# Minibinder variants against a Pseudomonadota acyl-CoA thioester hydrolase

The target is an acyl-CoA thioester hydrolase from Pseudomonadota.

Target sequence: MNKFVWPVRIYYEDTDGGGVVYHSNYLKFFERARTEWLRSLGYDQVELRDENDVLFVVRSIQIKYLLPARFNQLLDVVTQISQLGRCRIVFEQKLQLGDEILTAATVEVASVSATSFRPVPIPESMRQQFESQQS

Starting binder sequence: MEVVSEIRPGGFTIRIVLRIDDEDANVWEADVEVRRTSDLGRVVVRMSIVRRPGVGVAEIEALGVLSESEDDDLFRHAMRRIDQITAYVAYLRQ

Here is the predicted structure of the unmutated complex.
Amino acid sequence: MNKFVWPVRIYYEDTDGGGVVYHSNYLKFFERARTEWLRSLGYDQVELRDENDVLFVVRSIQIKYLLPARFNQLLDVVTQISQLGRCRIVFEQKLQLGDEILTAATVEVASVSATSFRPVPIPESMRQQFESQQS
Amino acid sequence: MEVVSEIRPGGFTIRIVLRIDDEDANVWEADVEVRRTSDLGRVVVRMSIVRRPGVGVAEIEALGVLSESEDDDLFRHAMRRIDQITAYVAYLRQ
């Protein structure tokens, strides 16, 4: 499976004032990484919304906090697709310091109409690119 | 020890049921339901959050059509309230 790696530097604004990243801020790092993954494949989410009537929405997140991330660390968000359905993508994401996993998440995303918010199939050309990432 | 707390940030009502270990205030679990204050009949986010020695786990289920940034902000509000309560319980037990 192909891994997408996106670096993140920890700043004081990410922390609780004591230099440890606050729990909710890990979700932001994972969201940014998914956005940049999609961009790296050539997709702009504004264009997808406006031209294809497609949005990706998060349906659920399971997150496990193993070790704290700290001010000034340079970490990697590693993102992989673990499941690809007709209207659904499941990501496995990890925040790592070198080989050490600090936080891990499973994120379920649905493809929906930007107009009705009902599930819609992932566009075929996009689905083919996502499938090529799973090999 | 069970604590029920309710906060109302920005048009949402967040109801937290927090169960704190009797001996260690850093060990707890929480069930959270978020509703729009204008529509208390509909849960828009559910959270199940557990803190154990060495690991924390959160599960967030988006039941409405909120943006991811709104879901993240609601999680932040819930966690801040939980932190306030658990810190106060730890202080009282000293």

Every structure and effect on binding here is a computer prediction, presumably a sensible guess but never a measurement.

## E61R

With E61R, predicted binding is much weaker than for the starting design. Binder Glu61, on strand 5, only grazes target Arg59 and Ser60, and the mutant has no reliable placement on the target. A plausible reading is that trading a negative side chain for a positive one beside target Arg59 creates repulsion, which needs no direct contact. The start remains the working design.

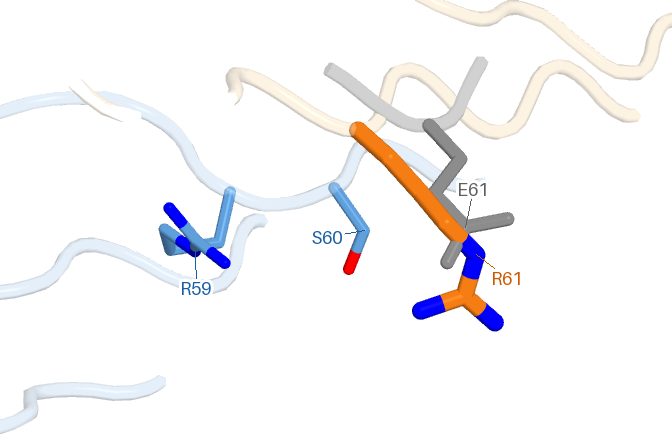
E61R, with the old side chain in gray, the new one in orange, and target Arg59 and Ser60 in blue. Throughout, dashed lines are the polar contacts of just the one model drawn; the text follows the consensus of the predictions, so the two can differ.

## G54I

The G54I mutant underperforms badly in silico and is dropped. Binder Gly54 sits in a loop, just brushing target Tyr65 and Leu66, and with isoleucine there the bound arrangement becomes uncertain. Since there is little contact to lose, I suspect the loop itself: glycine allows backbone angles that are difficult for a beta-branched residue.

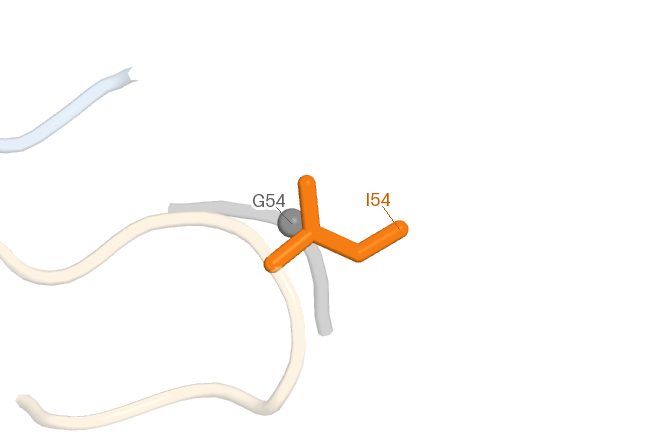
G54I, with no target residue near enough to be drawn.

## I60V

I60V is far inferior by the score, so isoleucine stays. Binder Ile60, on strand 5, makes a main-chain hydrogen bond with target Ile61, whereas the mutant gives no trustworthy complex to inspect. Valine offers the same backbone groups and is only one carbon smaller, which suggests that side-chain fit helps hold this strand in place.

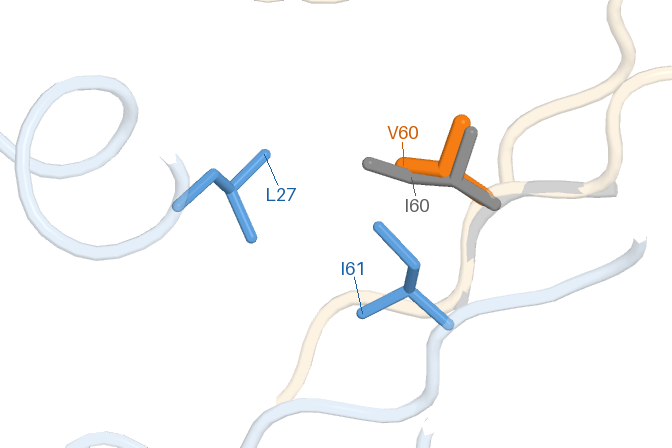
I60V overlaid on the earlier design's pose, with target Leu27 and Ile61.

## E59T

Predicted binding is much stronger with E59T, and this mutant becomes the working design. Both glutamate and threonine at this strand 5 position make only marginal contact with target Ile61 and Gln62, so the contacts don't explain the gain. Threonine does favor beta structure, and it may steady a strand that pairs with the target through its backbone.

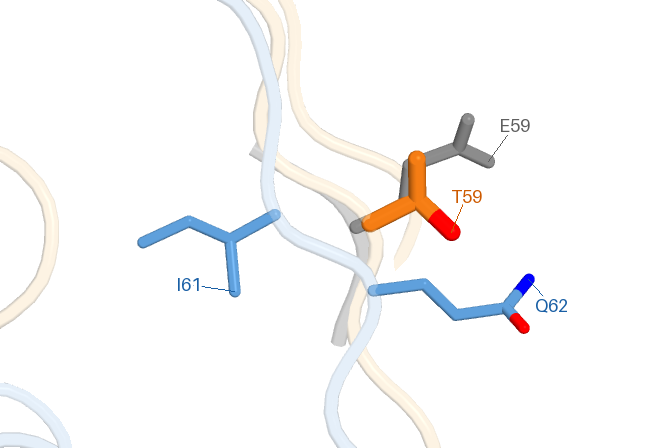
E59T beside target Ile61 and Gln62.

## G56M

G56M outperforms the working design in silico and is carried forward. Binder Gly56, on strand 5, already has a backbone-to-backbone hydrogen bond with target Tyr65. Methionine keeps that bond and also rests against target His23 and Tyr65. Its flexible, sulfur-containing side chain suits aromatic neighbors, so the likely benefit is added packing where glycine has nothing to offer.

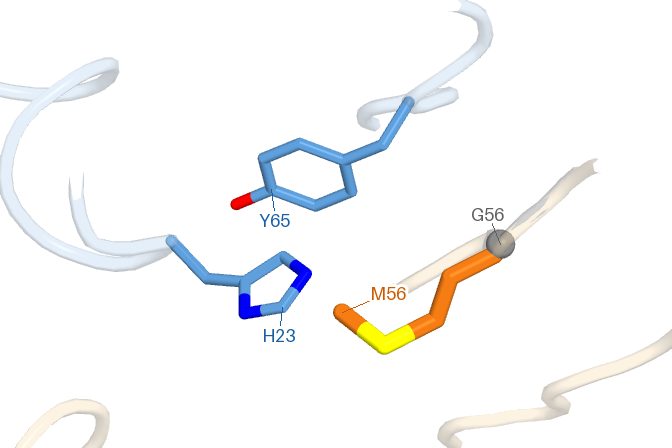
G56M with target His23 and Tyr65.

## F75H

The F75H swap weakens predicted binding and is not kept. Binder Phe75, on helix 1, lies against target Ser24 and Leu27. Histidine reaches both, and target His23 as well, so touching more residues is no guarantee of improvement. Its smaller, more polar ring is probably a poorer partner for the hydrophobic side chain of target Leu27.

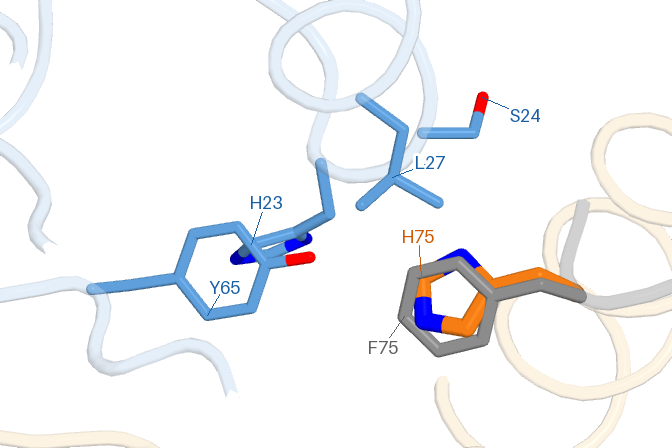
F75H among target His23, Ser24, Leu27 and Tyr65.

## F75Q

By the score, F75Q is inferior to the working design. Glutamine still meets target Ser24 and adds a hydrogen bond to target Tyr65, but gives up target Leu27. Nearby, binder Arg76 loses its packing against target Ser24, as does binder Arg80 against target Tyr22. Together with the histidine result, this suggests that a large nonpolar ring is worth more here than a polar group. The binder keeps Phe75.

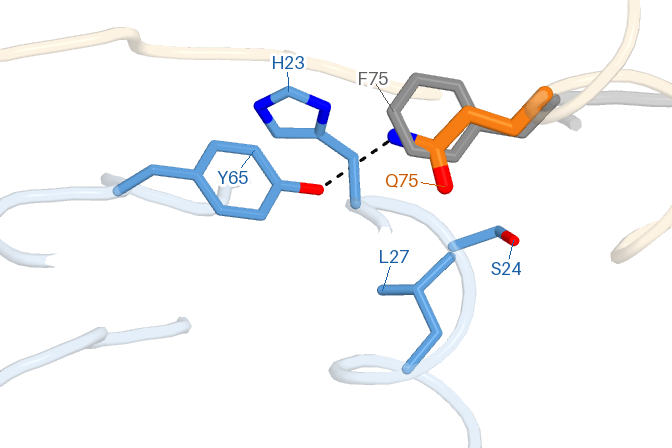
F75Q shown with target His23, Ser24, Leu27 and Tyr65.

## V27N

V27N leaves predicted binding about the same. This binder loop position has no consistent contact with the target as either valine or asparagine, which fits its indifference to the change in polarity. The working design retains valine.

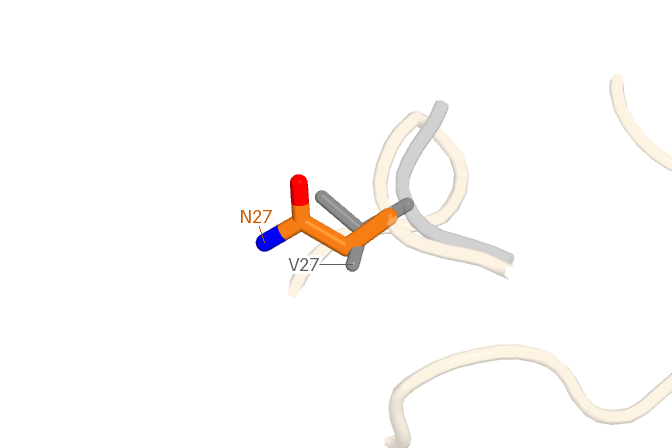
V27N, with no target residue close enough to show.

## V57L and R80L

The double mutant V57L and R80L comes out roughly level in silico, and neither swap is adopted. On strand 5, binder Val57 touches target Gln62 and Lys64. Leucine keeps only the lysine contact, while binder Thr59 picks up packing against the glutamine.

On helix 1, binder Leu80 preserves both the packing and the backbone hydrogen bond that arginine makes with target Tyr22. That hints that the charge is dispensable, though opposing effects of the two swaps could be canceling.

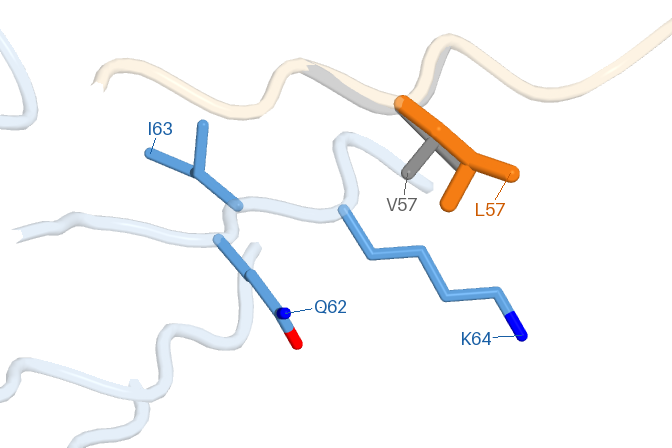
V57L next to target Gln62, Ile63 and Lys64.

## D83P

With D83P, the score hardly moves. Binder Asp83, on helix 1, hydrogen-bonds to target Tyr22. Proline makes no lasting contact, and binder Arg76 also comes away from target Ser24. Apparently neither interaction counts for much, and this spot tolerates a residue that often disrupts helices. Aspartate stays in the working design.

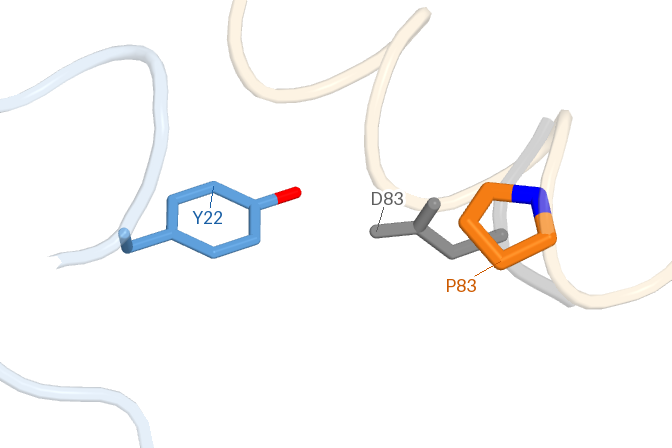
D83P and target Tyr22.

## D71I

D71I is superior by the score and joins the working design. Binder Asp71, on helix 1, has no stable partner on the target, whereas isoleucine nestles against target Val58. The gain could come from that hydrophobic contact, or from removing a carboxylate near a nonpolar surface, since charged groups are costly to shield from water.

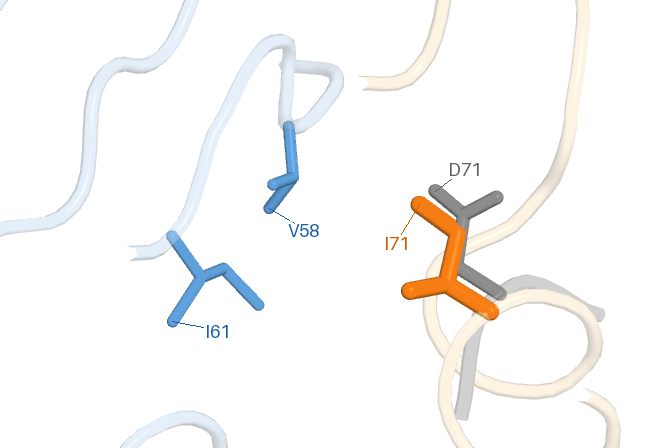
D71I near target Val58 and Ile61.

## I71V

Predicted binding is essentially unchanged by I71V. The shorter side chain no longer reaches target Val58 consistently, yet the mutant holds its ground. That contact alone is therefore unlikely to explain the advantage of D71I, and replacing aspartate with something nonpolar better fits both results. The working design continues with Ile71.

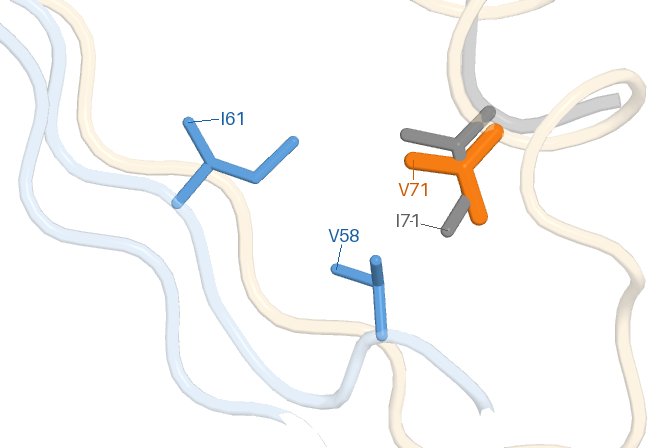
I71V with target Val58 and Ile61.

## I60W and V65F

Together, I60W and V65F underperform in silico, and both are discarded. Binder Trp60 keeps the main-chain bond to target Ile61 and adds packing against target Val58, Ser60 and Ile61. In the binder loop, Phe65 contacts target Phe117 just as valine does.

Elsewhere, binder Arg76 gains contact with target Tyr22, but binder Ile71 leaves target Val58, and binder Thr59 loses a hydrogen bond to target Gln62 that the working design has by now. The bulky indole may be crowding the interface, although its effect can't be separated from that of V65F.

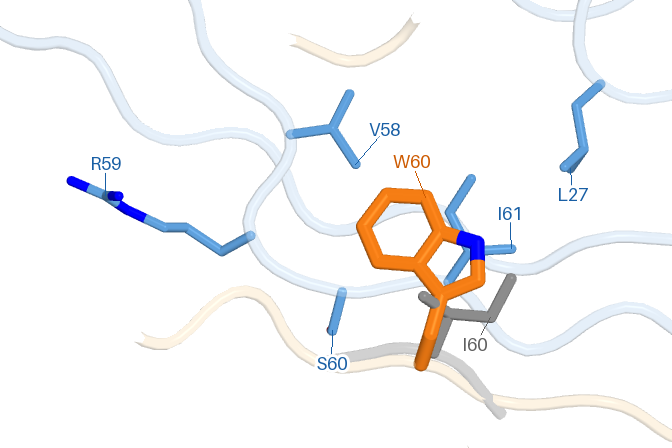
I60W among target Leu27, Val58, Arg59, Ser60 and Ile61.

## M79L

M79L is about even with the working design by the score. On helix 1, binder Met79 leans on target His23, while leucine leans on target Tyr22. Binder Arg80 gains a salt bridge to target Asp16, but binder Thr59 loses its hydrogen bond to target Gln62, and binder Phe75 loses touch with target His23. These changes seem to balance out, and methionine is retained.

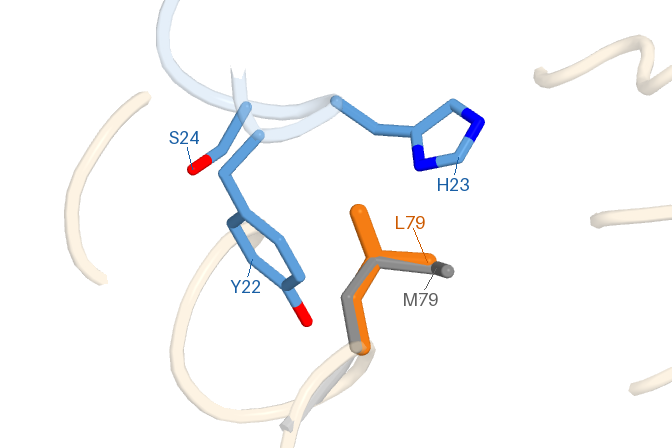
M79L alongside target Tyr22, His23 and Ser24.

## I60R

For I60R, predicted binding is far weaker, and the swap is rejected. Arginine preserves the backbone pairing with target Ile61 and adds a hydrogen bond to target Tyr65. Binder Val55, Thr59 and Glu68 gain packing against target Leu66, Gln62 and Leu27, respectively, and that glutamate is no longer close to the like charge of target Glu31.

Against this, binder Ile71 separates from target Val58, and binder Met79 from target His23. The likelier cost is placing a long, charged side chain in largely nonpolar surroundings. All the mutants at binder position 60 are consistent with a site that prefers isoleucine's size and hydrophobicity.

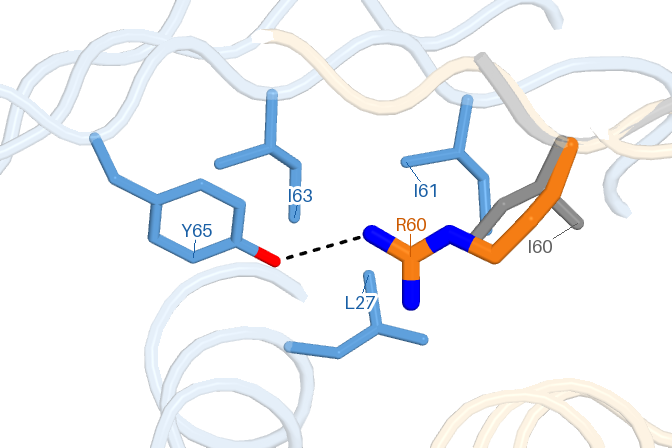
I60R with target Leu27, Ile61, Ile63 and Tyr65.

## V57I

The V57I mutant performs much like the working design in silico and is not taken up. Both residues are beta-branched, suit a strand, and sit against target Gln62 and Lys64. The extra carbon finds no new partner.

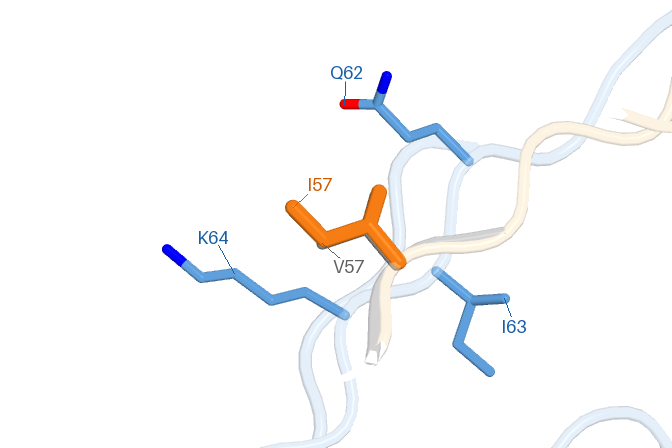
V57I beside target Gln62, Ile63 and Lys64.

## G54D

G54D makes no appreciable difference to predicted binding, so glycine stays. Like glycine, aspartate only skims target Tyr65 and Leu66. This binder loop can evidently accept a side chain, and the contrast with G54I may arise because aspartate adopts turn conformations much more readily than isoleucine.

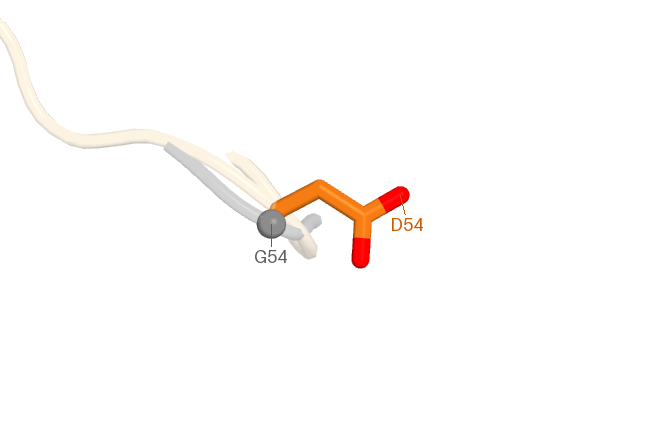
G54D, with no target residue within drawing distance.

## E61W and D72I

The pair E61W and D72I gives stronger predicted binding, and both swaps enter the working design. Binder Trp61, like the glutamate it replaces, scarcely meets target Arg59 and Ser60. On helix 1, binder Asp72 makes only glancing contact with target Ser24, Leu27 and Lys28, while isoleucine settles against them. Binder Met79 also gains a backbone hydrogen bond to target Tyr22.

The new packing is on the helix side, but neither swap is tested alone, so the credit belongs to the pair. Tolerance of tryptophan here does suggest that the trouble with E61R is charge more than bulk.

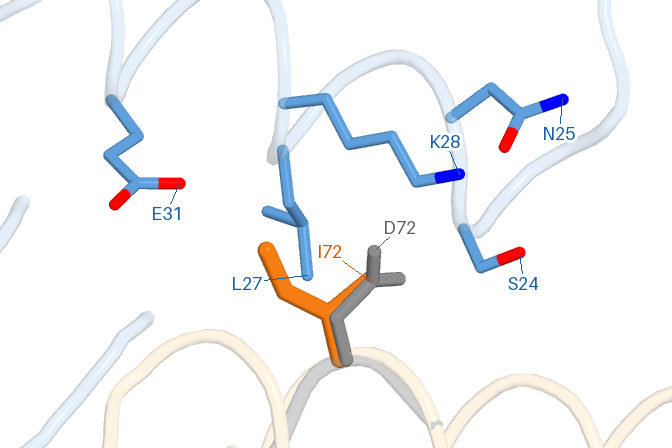
D72I with target Ser24, Asn25, Leu27, Lys28 and Glu31.

## The resulting design

The best design overall carries G56M, E59T, E61W, D71I and D72I. It far outperforms the start in silico, and its interface is predicted with confidence.

Final binder sequence: MEVVSEIRPGGFTIRIVLRIDDEDANVWEADVEVRRTSDLGRVVVRMSIVRRPGVMVATIWALGVLSESEIIDLFRHAMRRIDQITAYVAYLRQ

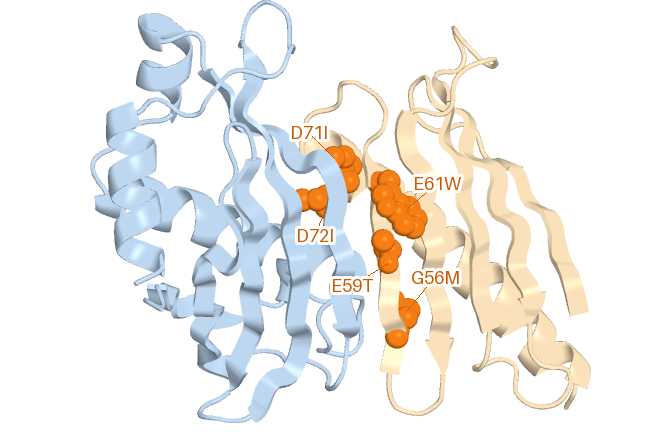
The whole final complex, with the target in pale blue, the binder in pale orange, and side chains that differ from the start as orange spheres.

## What this target wants from a binder

The predictions favor a paired strand backed by a largely nonpolar helix face. On strand 5, binder Met56, Ala58, Ile60 and Ala62 form main-chain hydrogen bonds with target Tyr65, Ile63, Ile61 and Arg59, respectively. The preferred binder side chains are methionine at 56 to reach target His23 and Tyr65, threonine at 59 beside target Gln62, and isoleucine at 60. Valine or isoleucine serves at binder position 57.

On helix 1, the models favor isoleucine or valine at 71 and phenylalanine at 75, the latter against target His23, Ser24 and Leu27. Binder Ile72 adds to that patch, with support only in combination with binder Trp61. Binder Glu68 forms a salt bridge with target Arg34, though no swap tests its value. Binder positions 79, 80 and 83, around target Tyr22, tolerate the swaps tried.

In the binder, the predictions argue against valine or arginine at 60, tryptophan at 60 combined with phenylalanine at 65, arginine at 61, isoleucine at 54, aspartate at 71, and histidine or glutamine at 75. At positions 60 and 75, they prefer a well-fitted hydrophobic side chain to an extra hydrogen bond.